Q: The target is the putative Se/S carrier protein-like domain-containing protein from Bacillota.

Target sequence: MEHYFLFAFDSPHAAISAQRLLSGCGAVVMPTLRSITASCGMSLRLRDEAIEQAKAIMRASGISPALYRLYRVEQEGKETRCNLVEF

Starting nanobody, numbered sequentially along the chain: DVQLVESGGGLVQAGGSLRVSCAASGRTSSINAIGWFRQAPGKEREFVAAINWGERILYYADSVKGRFTISRDSAKNTVYLQMNSLKPEDTAVYYCAAILRGSRGFPNLPRAYNYWGQGTQVTVSS

The predicted pose of the binder on its target:
Amino acid sequence: MEHYFLFAFDSPHAAISAQRLLSGCGAVVMPTLRSITASCGMSLRLRDEAIEQAKAIMRASGISPALYRLYRVEQEGKETRCNLVEF
Amino acid sequence: DVQLVESGGGLVQAGGSLRVSCAASGRTSSINAIGWFRQAPGKEREFVAAINWGERILYYADSVKGRFTISRDSAKNTVYLQMNSLKPEDTAVYYCAAILRGSRGFPNLPRAYNYWGQGTQVTVSS
Repeated sequence: MEHYFLFAFDSPHAAISAQRLLSGCGAVVMPTLRSITASCGMSLRLRDEAIEQAKAIMRASGISPALYRLYRVEQEGKETRCNLVEF
Repeated sequence: DVQLVESGGGLVQAGGSLRVSCAASGRTSSINAIGWFRQAPGKEREFVAAINWGERILYYADSVKGRFTISRDSAKNTVYLQMNSLKPEDTAVYYCAAILRGSRGFPNLPRAYNYWGQGTQVTVSS
């Protein structure tokens, strides 16, 4: 089963800041899943091998934790499963 | 207005299964998503799972991944939470809630939800 990690944001400024901080981890911009939020259409996709480093960078970033969420996203047929990752 | 009524709560032994239901009525065409939350005595209300109404996007808290399954019966405007491999720590009042179209916020946050049910008690004995 394929999966990826996704940071979603409630602020464009938080998204842009996170994109810059996570560029070295191979973060890829993708559209925010439609049902997550209407306030920022930019999300950041990461692979498994980068996620622990990405978590550490985000914890140290000074970006308010209230402005983003991390999901593990799995696609099963027509269903998309998003598991909230608390960190 | 949207009304939400939970049912199916009860007492079950650890390792057992239970299915709770959330029946929606009223302006159900306005619903974007239905979510389940739970609150145990002395704890904050906790996100459990949510399902998008139109798209097949399912959200789960990490604590219930692999054990709980959220599903929808569109013909009955009802959302189900199938809870398997129940543990004593799953004991709580389970609430369903609805996010309306046009609402902002993450589906795991209570503030994203516009309407709430009254709750159904689930008790898991050891």

A: All structures and binding effects discussed here are computed predictions, not laboratory measurements.

Q: The first variant is N52Y/Y59F/P107V. Binder N52 rests on target S35, Y59 hydrogen-bonds to that serine and touches target I36, Y71 and C82, and P107 meets target I36. Which way does affinity shift?

A: Downward; predicted affinity drops, so the starting nanobody remains the parent sequence. No reliable binding pose emerges. Losing the Y59 hydroxyl may contribute, but the three effects cannot be separated.

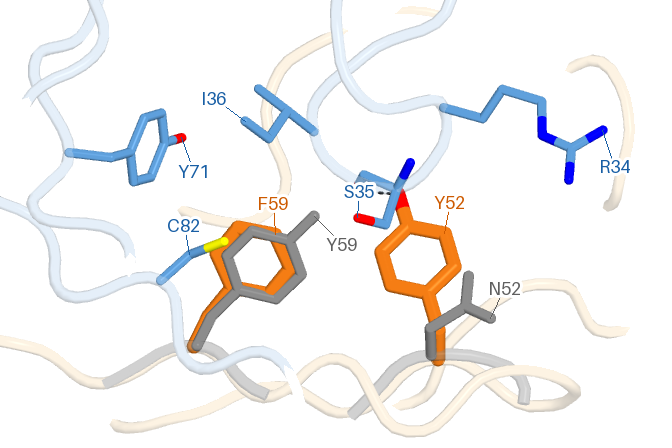
Y59F and N52Y near target S35, I36 and Y71, with old side chains gray, new ones orange and target residues blue. Only one of the repeated predictions is pictured each time, with dashes for its possible hydrogen bonds; the text goes by what most predictions agree on, which may be fewer bonds.

Q: Consider N32L/R56P/I99K. Binder N32 grazes target S35, R56 touches target E79 and makes a backbone hydrogen bond with T80, and I99 has no steady contact. Harmful or helpful?

A: Neither, by prediction, and the parent sequence stays. L32 settles against target S35, P56 keeps the backbone bond and adds target K78, and K99 brushes target I36. Binder E55 stops packing against target R34, perhaps offsetting these gains.

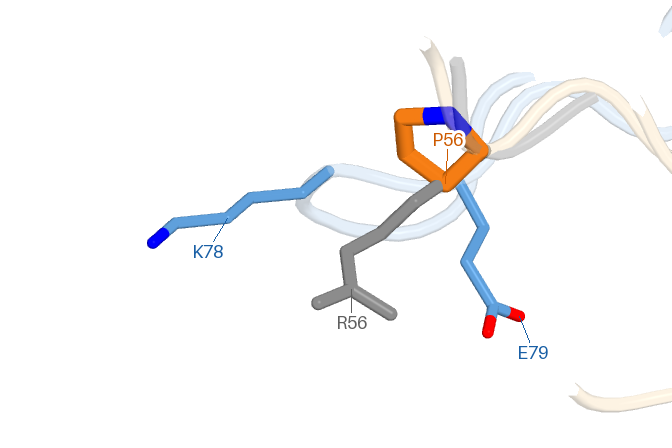
R56P beside target K78 and E79.

Q: L58I changes a CDR2 residue that lies against target R81 and pairs its backbone with T80 and C82. Claim: variant and parent sequence bind about equally. True or false?

A: False; the variant is predicted to bind worse and is dropped. Its placement is uncertain. Isoleucine may fit poorly beside the paired backbones, though the contacts do not establish why.

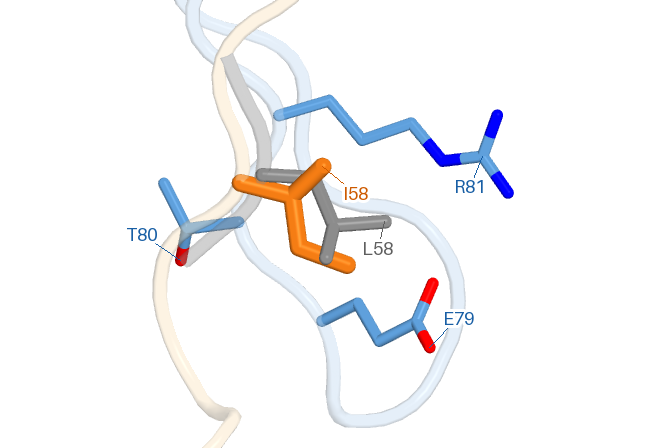
L58I with target E79, T80 and R81.

Q: N52L/Y59D/R104Y replaces two binder contacts with target S35, plus a CDR3 arginine that skims target A38 and S39. In which direction does affinity move?

A: Sharply downward in the prediction, with no dependable pose, so nothing is kept. One plausible cost is putting a short, charged aspartate where a ring covers target I36, Y71 and C82.

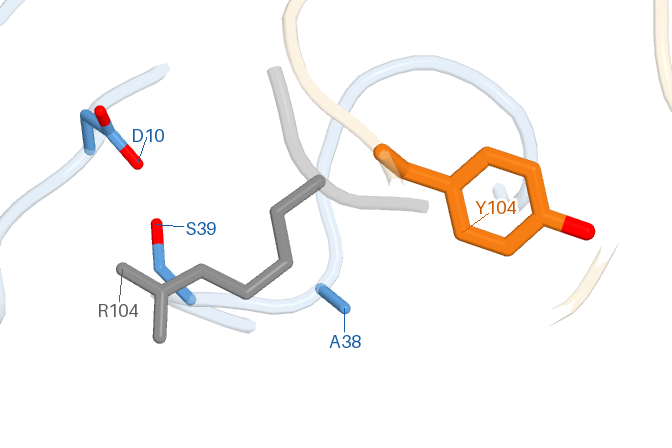
R104Y, overlaid on the parent sequence's pose, near target D10, A38 and S39.

Q: In A33L/N52V/L58T, binder A33 has no steady contact, N52 touches target S35, and L58 pairs with the target strand while touching its R81. Does this help or harm?

A: Neither, apparently; predicted binding is similar and the parent sequence stands. L33 grazes target S35 and V52 packs against it. T58 preserves the pairing and adds a hydrogen bond to the backbone of target T80, which may explain why threonine is tolerated where isoleucine is not.

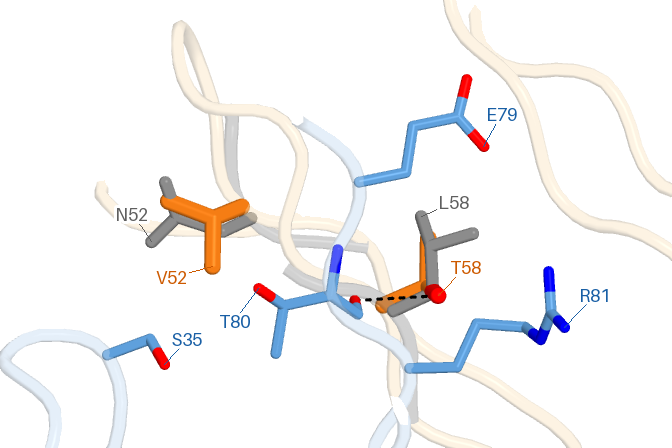
L58T and N52V with target S35, T80 and R81.

Q: I57V shortens a CDR2 side chain resting on target T80. True or false: binding stays about equal?

A: False; computed binding is worse, so I57 stays. The variant has no trustworthy pose, but isoleucine's extra carbon may be needed to fill the space against the target.

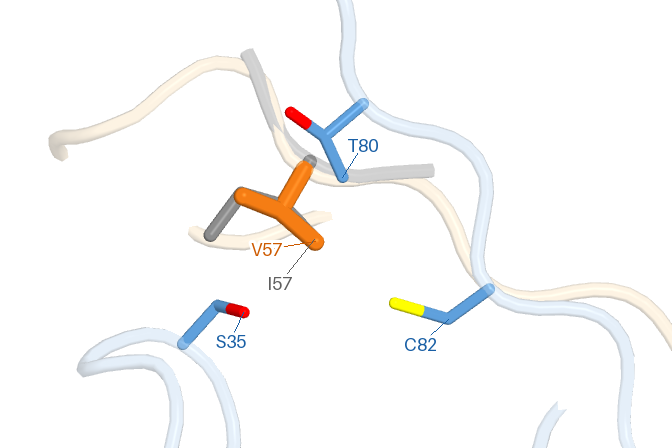
I57V among target S35, T80 and C82.

Q: Take Y59I/G105V/N108Y. Binder Y59 contacts target S35, I36, Y71 and C82, G105 brushes target I36 and T37, and N108 touches target L84. Where does affinity go?

A: Downward, as modelled, and the variant is set aside without a clear pose. The lost ring at 59 or the added bulk in CDR3 could be responsible.

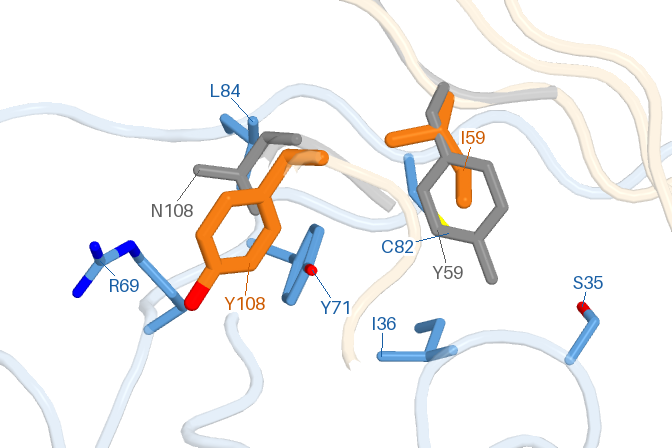
Y59I and N108Y near target I36, R69, Y71 and L84.

Q: N108D puts a negative charge on that CDR3 residue next to target L84. Is it harmful or helpful?

A: Helpful, by a large predicted margin, and N108D enters the parent sequence. D108 still touches target L84, and now packs against target R69 and forms a salt bridge with it. Aspartate is nearly the size of asparagine, so it probably gains the charge pairing without disturbing the fit.

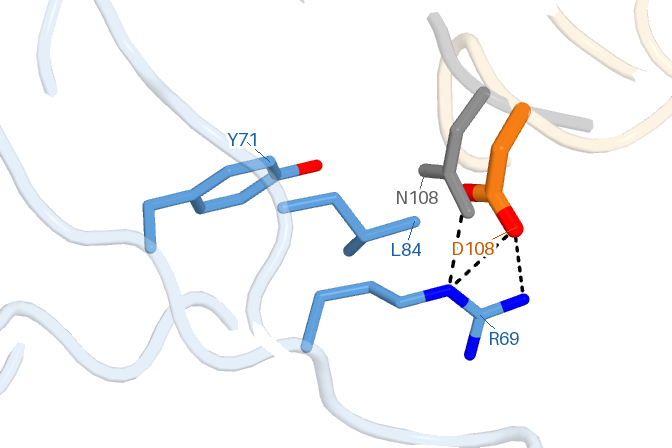
N108D with target R69, Y71 and L84.

Q: D108Y replaces that partner of target R69 and L84 with an aromatic residue. Claim: it binds about as well as the new parent sequence. True or false?

A: False; predicted binding is far worse, and D108 stays. The complex is poorly defined. Tyrosine cannot make the salt bridge, and its ring may crowd the site.

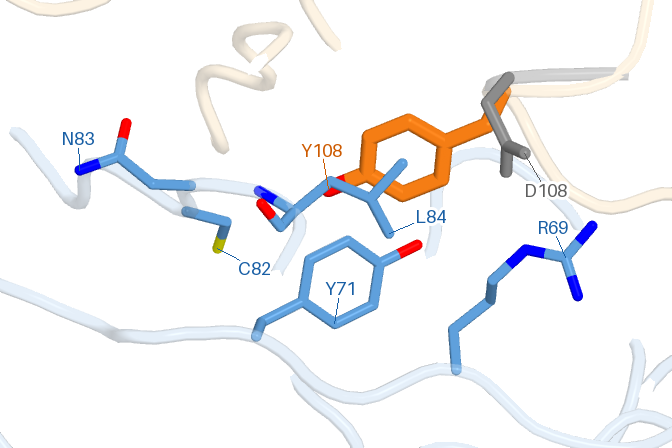
D108Y, laid onto the parent sequence's pose, near target R69, Y71 and L84.

Q: In Y59M/F106V/P107Y, binder Y59 covers target I36, Y71 and C82, F106 nestles among target A8, F9, D10, L67, Y68 and R69, and P107 touches target I36. Which way does affinity shift?

A: Steeply downward by prediction, leaving the parent sequence unchanged. No convincing pose forms. Removing two well-packed rings is a likely cause, although tyrosine in place of proline could also reshape CDR3.

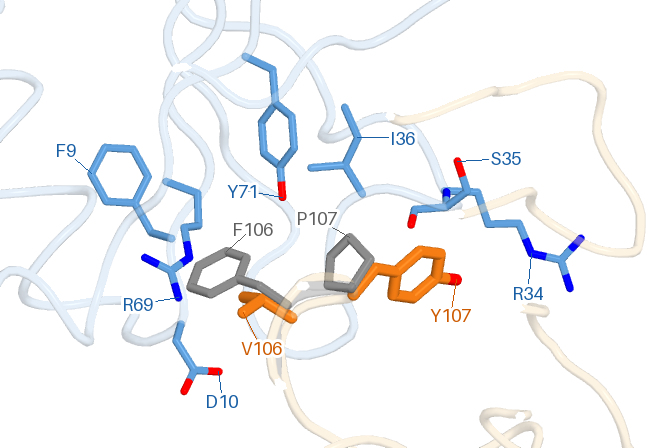
F106V and P107Y near target F9, D10, I36 and R69.

Q: What about I99V/F106H/D108T? Binder I99 now lies against target I36 and T37, F106 fills its pocket, and D108 pairs with target R69. Helpful or harmful?

A: Very harmful, the prediction suggests, and none is retained. The binding geometry is unresolved. Threonine gives up the charge, and histidine is smaller and more polar than phenylalanine; either could weaken the grip of CDR3.

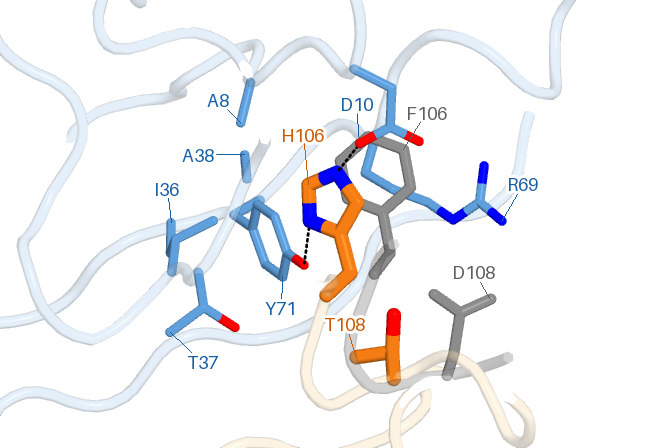
F106H and D108T with target A8, D10, I36 and R69.

Q: R56Y/F106R/D108Q alters the same pocket residue and salt bridge, along with binder R56, which touches target K78 and E79 and bonds to the T80 backbone. Is it true that binding stays about equal?

A: No; expected binding is far worse, so the variant is discarded. It cannot be placed with confidence. Arginine at 106 might repel target R69 just as the binder's nearby negative charge disappears.

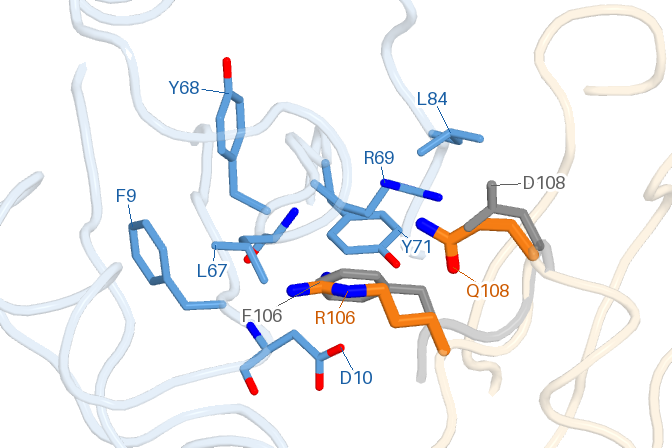
F106R and D108Q, superimposed on the parent sequence's pose, near target D10, Y68, R69 and L84.

Q: D108G removes the side chain that contacts target R69 and L84. Does affinity rise, fall or hold?

A: Predicted affinity falls a long way, and D108 is kept. No pose is reliable, but glycine adds no bulk, so the loss points to the missing aspartate contacts, perhaps compounded by a looser loop.

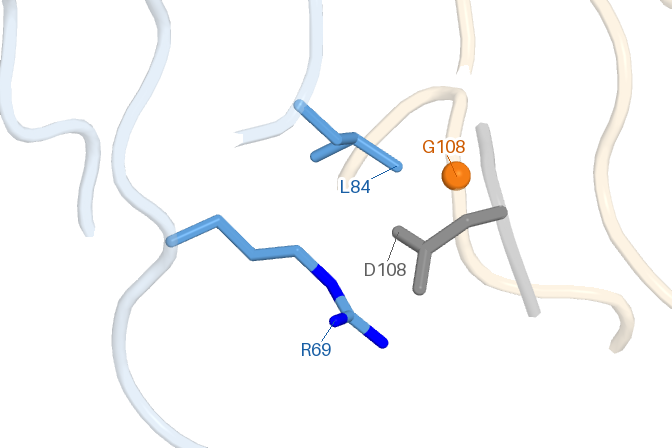
D108G beside target R69 and L84.

Q: A33W/L58F/F106Y enlarges three binder residues: A33, currently against target I36; L58, paired with target T80 and C82; and F106, in the pocket by target F9 and Y68. Harmful or helpful?

A: Strongly harmful as computed, with no settled pose, so the parent sequence stands. Crowding is plausible, but no single change can be blamed.

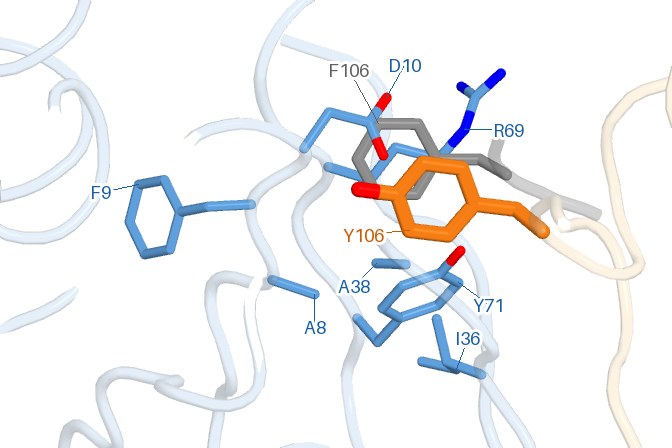
F106Y among target A8, F9, D10 and R69.

Q: With A33L/N52D/L58T, binder A33 again starts against target I36, N52 lightly touches target R34, S35 and I36, and L58 pairs with the target strand. Claim: binding is about equal. True or false?

A: False; the variant is predicted to bind better and becomes the parent sequence. L33 and D52 pack against target S35, and T58 adds its bond to the target T80 backbone. Binder Y59 regains its hydrogen bond to target S35 and F106 its contact with target I36, while I57 and I99 lose some packing.

Aspartate may suit the polar surroundings of target R34 and S35 better than the valine in A33L/N52V/L58T. That variant also lacks D108, however, so the comparison does not isolate position 52.

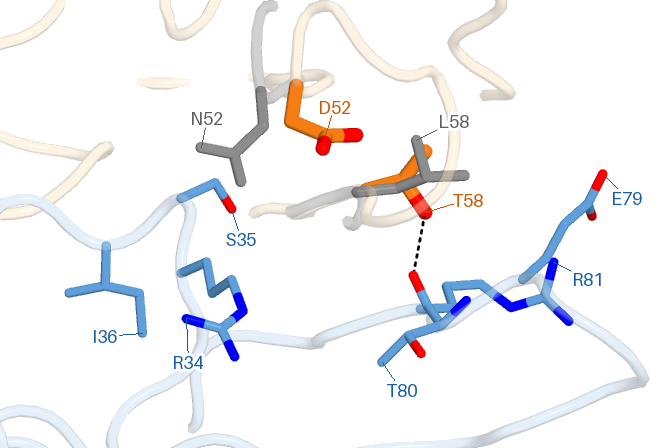
L58T and N52D with target R34, S35, T80 and R81.

Q: In N32L/G54D/R56P, binder N32 hydrogen-bonds to the backbone of target S35, G54 has no steady contact, and R56 pairs its backbone with target T80. Which direction does affinity take?

A: Upward; modelled affinity rises, and all three changes carry forward. L32 packs against target S35 and T37, and P56 against target K78 and E79 with its backbone bond intact. Binder D54 and D52 both form salt bridges with target R34, and D52 hydrogen-bonds to target S35, though binder L33 loses its packing there.

Since N32L/R56P is neutral alongside I99K, G54D is a tempting explanation, but the parent sequence differs too.

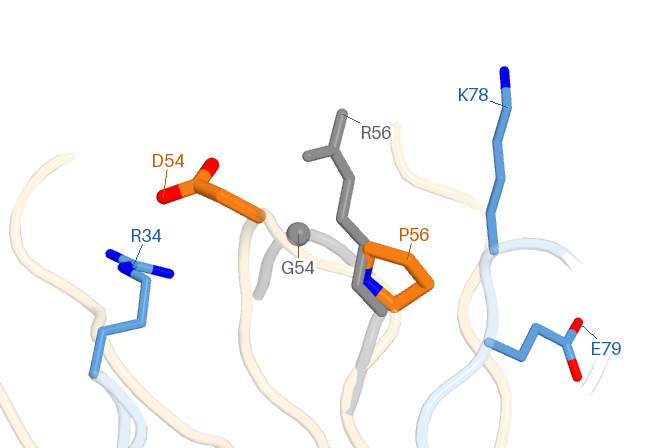
R56P and G54D near target R34, K78 and E79.

Q: Consider E55F/G102N/R104D. Binder E55 leans on target R34, G102 makes no lasting contact, and R104 hydrogen-bonds to the backbone of target A38. Does it help or harm?

A: It harms predicted binding greatly and is not adopted. With no credible pose, the cause is uncertain; removing an acid beside target R34 or losing the arginine's hydrogen bond could each matter.

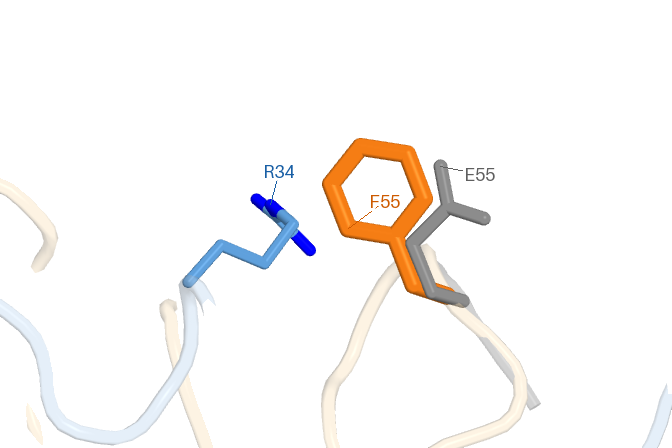
E55F, placed on the parent sequence's pose, beside target R34.

Q: In S29G/I99K/R101K, binder S29 has no steady contact, I99 just reaches target T37, and R101 sits near the like-charged target R34. Claim: variant and parent sequence bind about equally. True or false?

A: False; predicted binding improves, and the changes are kept. None of the new residues touches the target steadily. Binder L33, I57 and F106 gain packing with target S35, L33 and T37 respectively, while target R34 loses both salt bridges and its contact with binder E55. Less repulsion at 101 may help, but the contacts do not clearly explain the gain.

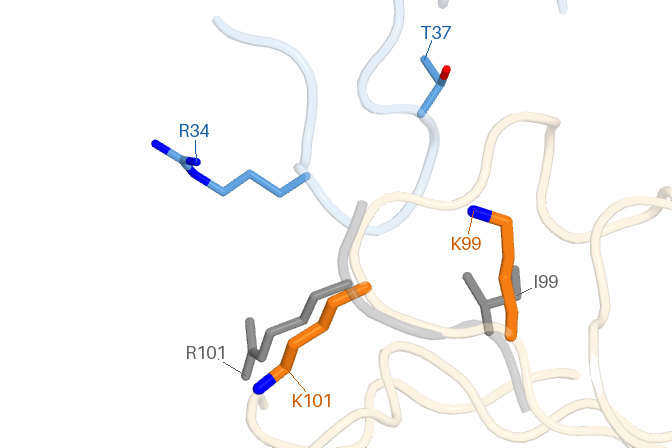
R101K and I99K with target R34 and T37.

Q: Which design is best overall?

A: The one carrying S29G/N32L/A33L/N52D/G54D/R56P/L58T/I99K/R101K/N108D. It has a confidently modelled interface and is predicted to bind far better than the start.

Final sequence: DVQLVESGGGLVQAGGSLRVSCAASGRTGSILLIGWFRQAPGKEREFVAAIDWDEPITYYADSVKGRFTISRDSAKNTVYLQMNSLKPEDTAVYYCAAKLKGSRGFPDLPRAYNYWGQGTQVTVSS

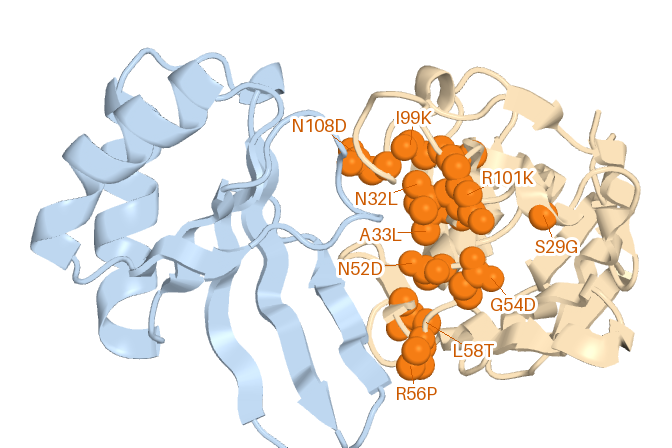
The whole final complex, with the target pale blue, the binder pale orange and side chains that differ from the start as orange spheres.

Q: What does this target want from a binder?

A: The predictions most clearly favor aspartate at binder 108, paired with target R69. Nearby, they favor keeping F106 in the pocket lined by target A8 to D10 and L67 to R69, P107 against target I36, and Y59 across target S35, I36, Y71 and C82, although that evidence comes from combined changes.

They also favor backbone pairing of binder 56, 58 and 60 with target T80, C82 and L84, supported by proline at 56, isoleucine at 57 and a hydrogen-bonding threonine at 58. Around target S35, the favored combinations supply leucines at 32 and 33 and aspartate at 52. Salt bridges to target R34 appear dispensable.

The predictions argue against tyrosine or glycine at binder 108, valine at 57, isoleucine at 58, and combinations that replace Y59 or F106. Along the paired strand, even a conservative swap can cost predicted affinity.